# Shaping a nanobody against a YlxR domain protein

A loop proline, rigid and nonpolar, sits just ahead of two arginines on the target, a YlxR domain-containing protein from Actinomycetes. The starting nanobody meets this proline with two of its binding loops, CDR1 and CDR2. Nothing here is measured in a lab: structures and outcomes alike are computed predictions.

Target sequence: MSADGVDSTLVTRTCIGCRSRDAVTALVRLVAVPGETTTVVTPDPRRSMPGRGAHLHPDPRCLELARRRKAFGRALRLEGPLDLTPLDAVADRTMHQ

Starting nanobody: QLQLVESGGGLVQPGGSLRLSCEASGFDVIFSAMAWYRQAPGKQRELVAFIYIAGETKYADSVKGRFTISRDNAKNTVYLQMNSLRPEDTAIYYCAKIGAYPRSNEVDYWGKGTPVTVSS

Modelled complex:
Amino acid sequence: MSADGVDSTLVTRTCIGCRSRDAVTALVRLVAVPGETTTVVTPDPRRSMPGRGAHLHPDPRCLELARRRKAFGRALRLEGPLDLTPLDAVADRTMHQ
Amino acid sequence: QLQLVESGGGLVQPGGSLRLSCEASGFDVIFSAMAWYRQAPGKQRELVAFIYIAGETKYADSVKGRFTISRDNAKNTVYLQMNSLRPEDTAIYYCAKIGAYPRSNEVDYWGKGTPVTVSS
């Protein structure tokens, strides 16, 4: 392991983009927050917000896969339109130059 | 573009303190694991301190209790507070952005480093 301190006892979760498992410490938690007319999918990087969570690698490839697959609604058990705007900040911005 | 700019290094006497800063651009530090590494003359680069996305921290045994890694999300900056410095802490200190996909826990980007010398 190239970074010391990560071990095999770490909790794992599935990334809703790539569907691979990874340590929860390498993923960003996402939660649903009610908005005025839509539900807002909101990053919870400190894993402190209540409710059902989904997990995503903070990588533009995983974000795009989750968008294409419409994975957010399924993972968070939501119907209707979703505001995904807050997720633009989650991924590395090198793809958005 | 991704950039990591370290500052705060210098010459300090044993027992002294320094705070290193690493200002990031091109990504938000709150959504990335970050680390400090160091490389002493004639030695391999080694992990010093690591902070995960959710804020948990890990430290090399040689610095536990003396060094603290932290983040200031408003300034997009990672810090290394170094207390009770010893001559063996003399090294070039590097900020590192840790990768998420496909190779989690590997370094994505290195800063250029900031030298720290602990000498009487």

Numbering runs sequentially along each chain, without an antibody scheme. All substitutions are in the binder, and each mutant is built on and compared with the best design so far.

## The three binding loops

What do G55W in CDR2 and A100T in CDR3 do together?

Result: A large predicted loss. Beforehand, binder G55 grazes target R46 and binder A100 rests on target P58. The mutant cannot be placed with confidence, and neither substitution can be blamed alone.

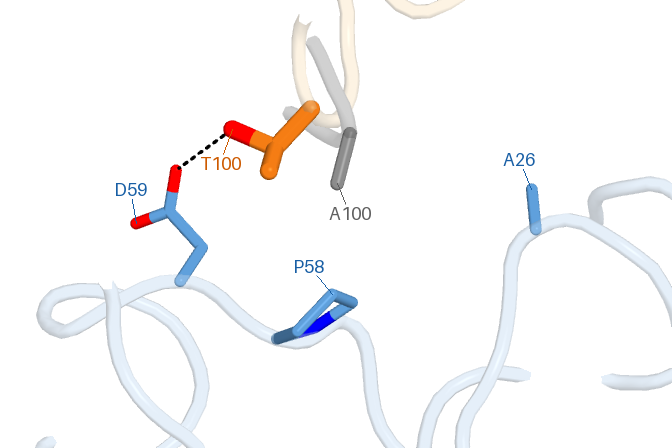
A100T by target A26, P58 and D59, with the old side chain gray, the new one orange and target residues blue. Throughout, dashed lines are the polar contacts of just the one model drawn; only those that persist from model to model count as bonds in the text.

What happens when F31Y adds a hydroxyl in CDR1?

Result: The mutant ranks higher, and F31Y is carried forward. Both rings lie against a nonpolar patch formed by target V28, P43, P45, A89 and V90. The hydroxyl may suit the patch's edge, but the unchanged contacts do not explain the gain.

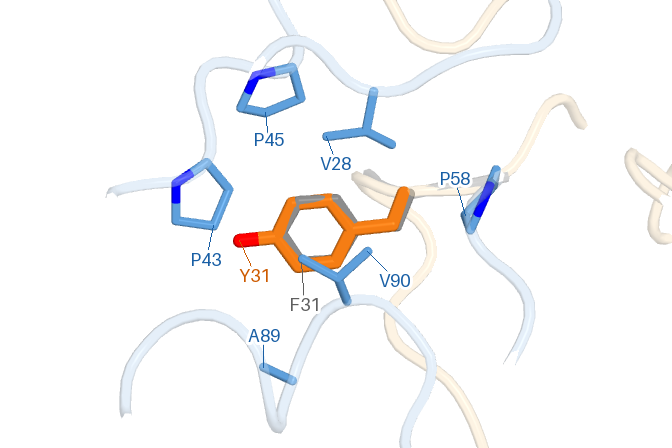
F31Y among target V28, P43, P45, P58, A89 and V90.

How does D28G, also in CDR1, fare?

Result: It is predicted to destabilize the complex greatly. Binder D28 forms a salt bridge with target R93 in the starting model, though it only brushes target A89 in the current one. Glycine holds no steady contact and the binder shifts, perhaps because the loop becomes too flexible.

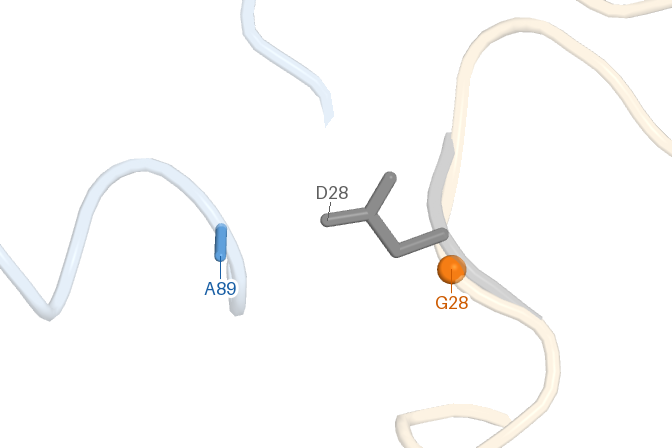
D28G near target A89.

What if Y52F removes a hydroxyl in CDR2?

Result: The mutant ranks far lower. Either ring leans on target T25, so the contacts offer no explanation, although the comparison suggests that the hydroxyl matters.

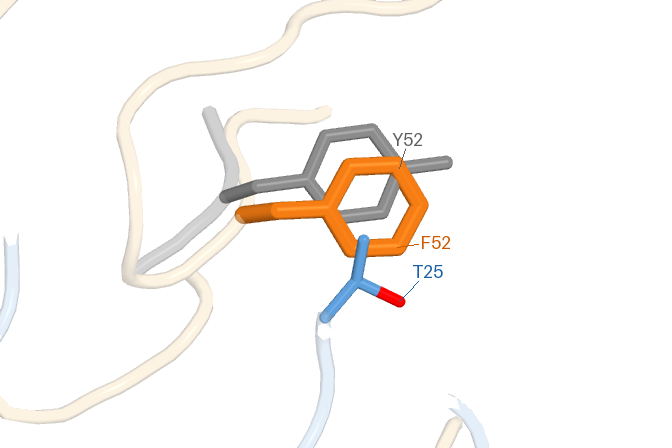
Y52F beside target T25.

What comes of pairing G26V with Y31I in CDR1?

Result: The predicted loss is large. Binder G26 lightly touches target D92 and R93, and binder Y31 covers the nonpolar patch, whereas the mutant has no reliable placement. Valine may crowd the loop, or isoleucine may cover the patch less well than a ring.

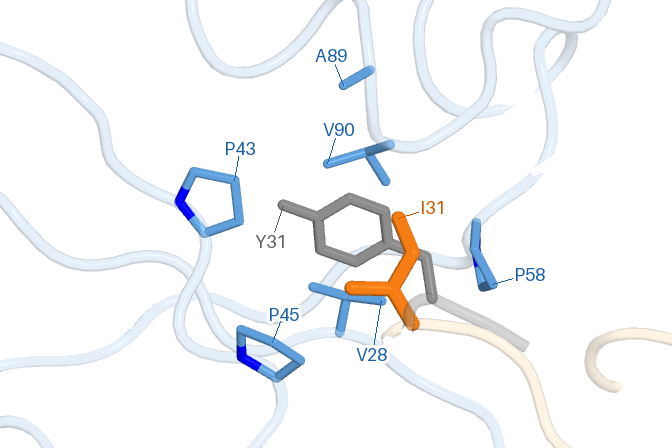
Y31I, overlaid on the earlier pose, with target V28, P43, P45, P58, A89 and V90.

How does the complex respond to Y31W with Y52S?

Result: The pair is predicted to destabilize it severely. The two tyrosines contact the target's nonpolar patch and T25 respectively, and no dependable arrangement emerges without them. Tryptophan could be too bulky, serine too small, or both.

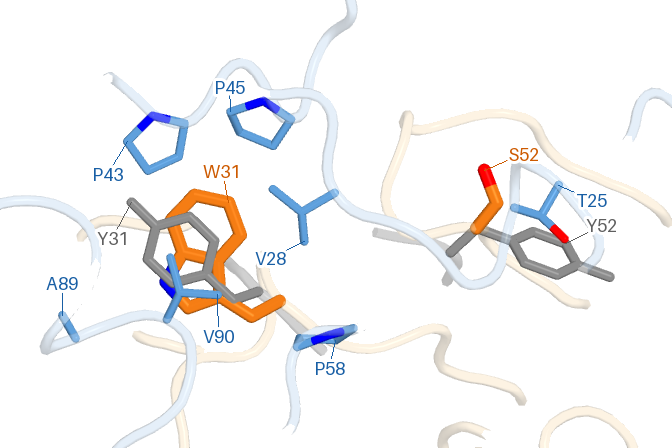
Y31W and Y52S with target T25, V28, P43, P45, P58, A89 and V90.

## Around the target's P45 and H57 loops

What follows from A54G in CDR2 plus Y101R in CDR3?

Result: A predicted gain, and both substitutions join F31Y in the best design so far. Binder A54 rests against target R46, whereas G54 makes a backbone-to-backbone hydrogen bond with target P45. Its neighbour I53 gains a similar bond with target T25, along with packing against target L27 and P58.

CDR3 meanwhile gives up contacts. Binder Y101 lies against target C18, H57, D59, R61 and C62, with a backbone hydrogen bond to R61, but R101 merely skims D59. Binder S104 also loses its hydrogen bond to target D22. Glycine plausibly lets CDR2 settle closer, though neither substitution is tested alone.

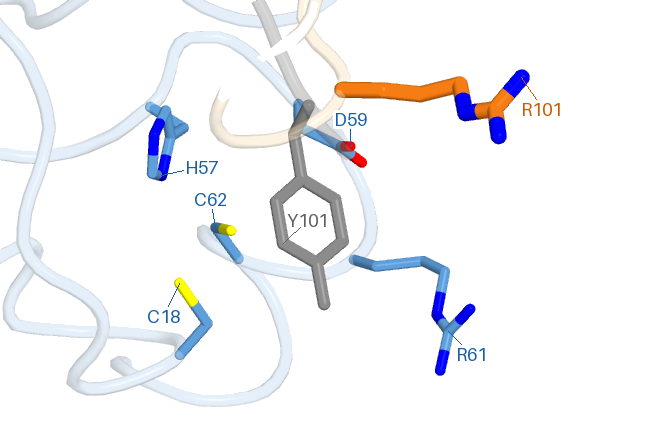
Y101R with target C18, H57, D59, R61 and C62.

Where does Y31L in CDR1 with P102H in CDR3 rank?

Result: Far lower. Leucine keeps most of the nonpolar patch but misses target P43. Binder P102 sits against target C18 and H57, while histidine instead meets target A23 and A26 and makes a backbone hydrogen bond to D22. The binder moves, and its R103 loses hydrogen bonds to target R21 and D22. Either substitution could drive the shift.

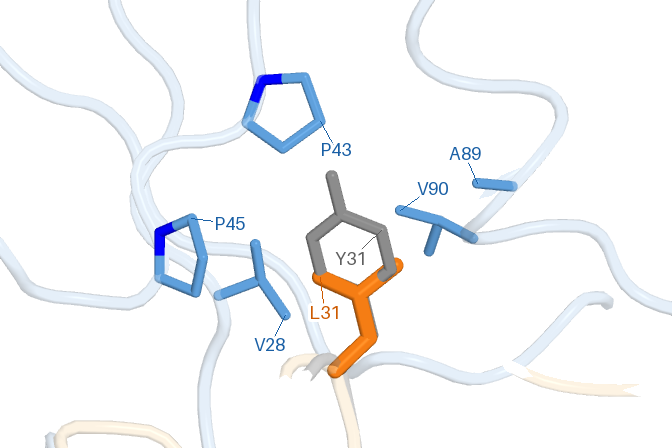
Y31L with target V28, P43, P45, A89 and V90.

## Charged residues and their nonpolar neighbours

What is the effect of E56L in CDR2?

Result: A large predicted loss. Binder E56 touches target T25 and forms a salt bridge with target R47. Leucine cannot pair with that positive charge, which may be why the mutant finds no convincing position on the target.

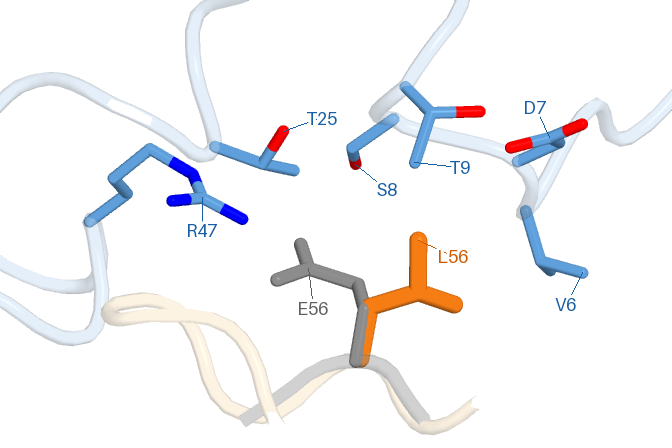
E56L, overlaid on the earlier pose, with target V6, D7, S8, T9, T25 and R47.

What does R103N do in CDR3?

Result: The ranking is essentially unchanged, and R103 stays. Both residues hydrogen-bond to the backbone of target R21, lie against target D22 and bond to it through their own backbone. Arginine's length and charge therefore seem dispensable.

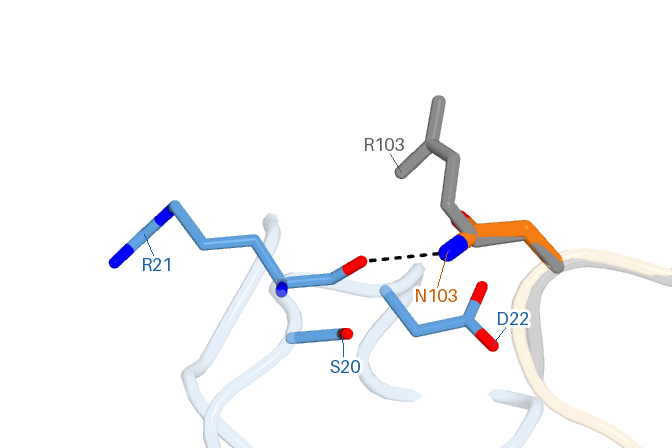
R103N beside target S20, R21 and D22.

What if CDR1 takes both D28Y and Y31Q?

Result: The mutant ranks far lower. In the best design so far, binder D28 pairs with target R93 and binder Y31 covers the nonpolar patch. The mutant's placement is uncertain, plausibly because it gives up both the negative charge at 28 and the ring at 31.

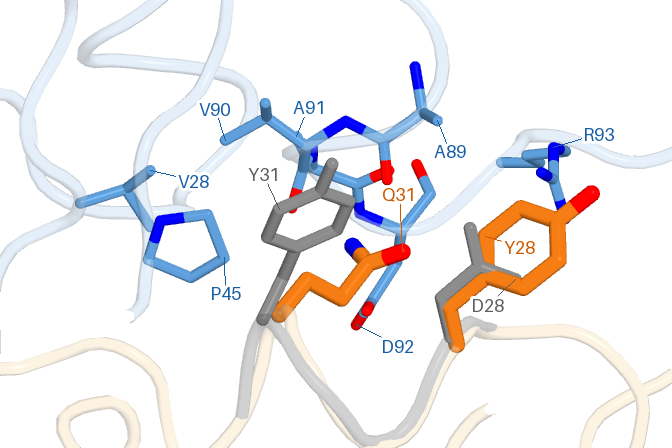
D28Y and Y31Q, overlaid on the earlier pose, with target V28, P45, A89, V90, A91, D92 and R93.

How does I30H in CDR1 affect the complex?

Result: It is predicted to destabilize it. Isoleucine packs against target P45, which histidine hardly reaches. A branched hydrocarbon probably suits the proline ring better than a polar side chain does.

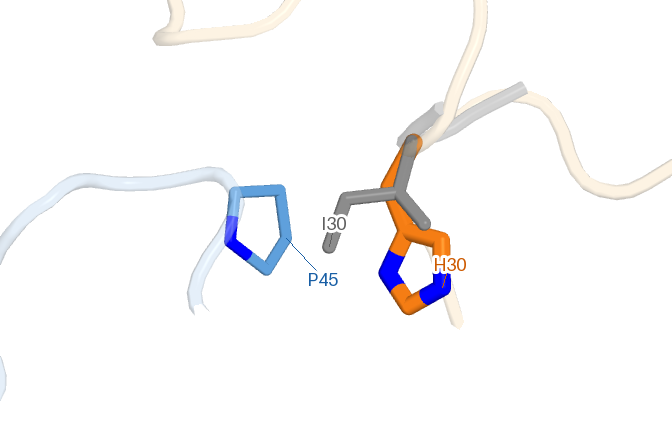
I30H next to target P45.

What about Y31W in CDR1 alongside E56R in CDR2?

Result: This pair brings a large predicted loss. Binder Y31 occupies the nonpolar patch and binder E56 meets target T25 and R47, but the mutant yields no trustworthy pose. Arginine may repel target R47, and tryptophan may fit poorly; their effects cannot be separated.

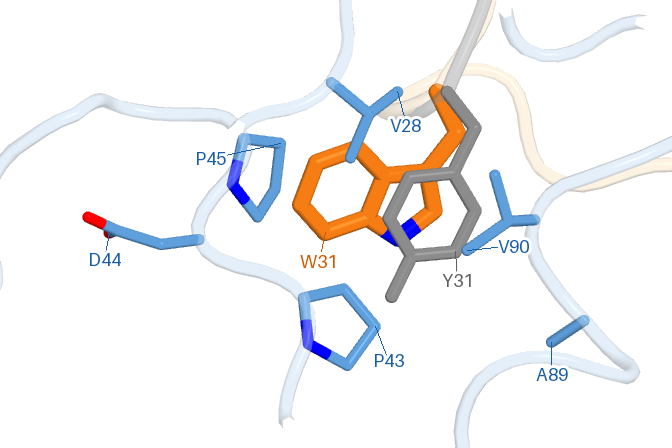
Y31W, overlaid on the earlier pose, with target V28, P43, D44, P45, A89 and V90.

## CDR3 packing and the CDR2 backbone

What happens with A100R and P102N in CDR3?

Result: The mutant ranks lower. Binder A100 rests on target P58 and D59, whereas arginine reaches target A26 and H57 and forms a salt bridge with D22. Binder N102 keeps none of proline's hold on target C18 and H57. The pose changes, parting binder E56 from target T25 and breaking binder R103's backbone bond to target D22. The new salt bridge apparently cannot compensate, even with binder D108 no longer near the like charge of target D92.

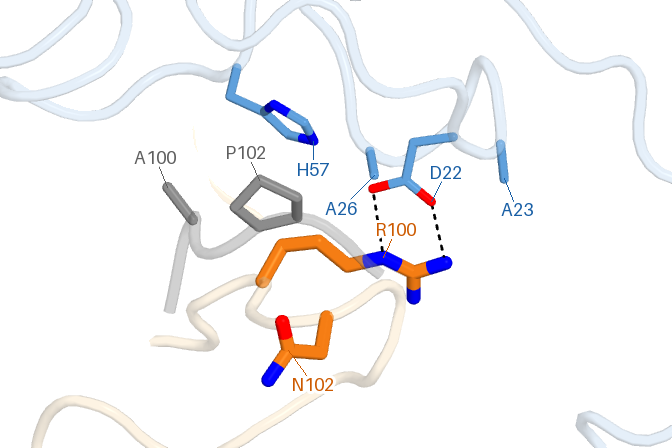
A100R and P102N, with the old binder overlaid on the new pose, by target D22, A23, A26 and H57.

How do D28T in CDR1 and G54A in CDR2 fare together?

Result: They are predicted to destabilize the complex strongly. Threonine trades the salt bridge with target R93 for a hydrogen bond to the backbone of target A89. Alanine loses the backbone bond to target P45 and only grazes P45, R46 and R47.

As the binder shifts, its I30 leaves target P45, its I53 loses the bond to target T25 and contact with L27, and its R71 nears the like-charged target R46. This fits a need for glycine at 54, but the lost salt bridge may matter as much.

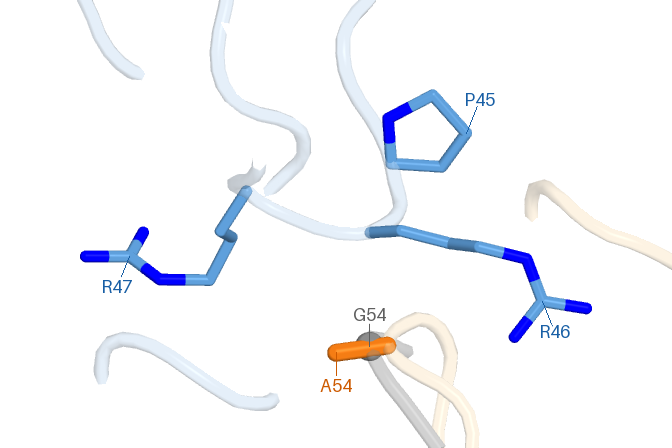
G54A beside target P45, R46 and R47.

What does G54M do by itself?

Result: A large predicted loss. Binder G54 bonds to the backbone of target P45, and with methionine there the complex cannot be modelled confidently. A long side chain probably blocks that close approach.

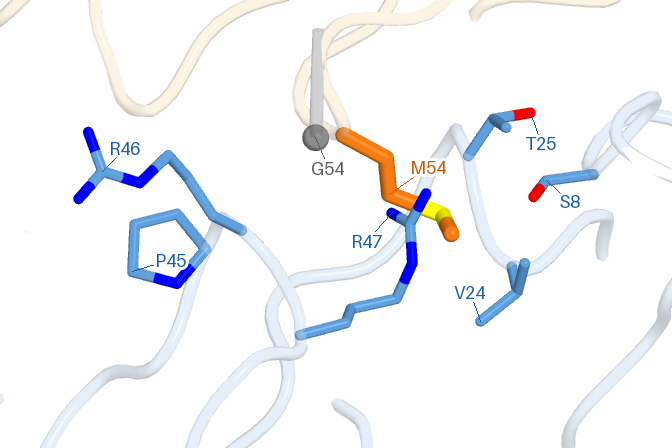
G54M, overlaid on the earlier pose, with target S8, V24, T25, P45, R46 and R47.

## The whole interface

The best design overall carries F31Y, A54G and Y101R. It ranks far higher than the start, and its interface is predicted with confidence.

Final nanobody: QLQLVESGGGLVQPGGSLRLSCEASGFDVIYSAMAWYRQAPGKQRELVAFIYIGGETKYADSVKGRFTISRDNAKNTVYLQMNSLRPEDTAIYYCAKIGARPRSNEVDYWGKGTPVTVSS

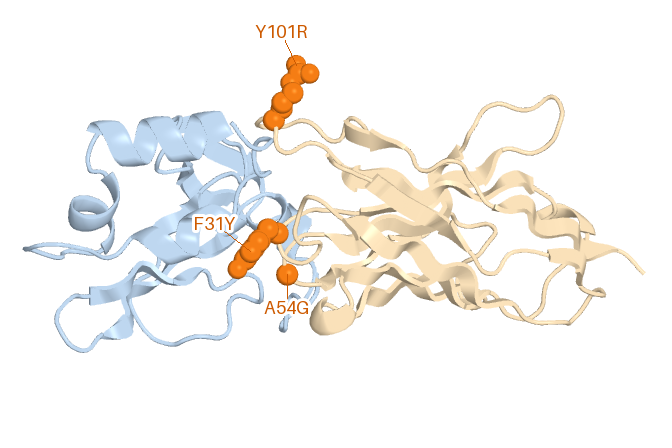
The final complex, with the target pale blue, the binder pale orange and side chains that differ from the start as orange spheres.

What does this target want from a binder?

The predictions favor tyrosine at binder position 31, over target V28, P43, P45, A89 and V90, with nonpolar binder I30 and I53 also meeting P45. In CDR2 they favor tyrosine at 52, hydroxyl included, and glycine at 54, where the two backbones bond. Acidic side chains at binder 28 and 56 complement target R93 and R47. In CDR3, compact A100 and P102 are favored as a pair, while position 103 accepts arginine or asparagine.

The predictions argue against bulk at 54, histidine at 30 and removing either acid. Residues other than tyrosine or phenylalanine at 31 also look risky, though each is tried only alongside another substitution.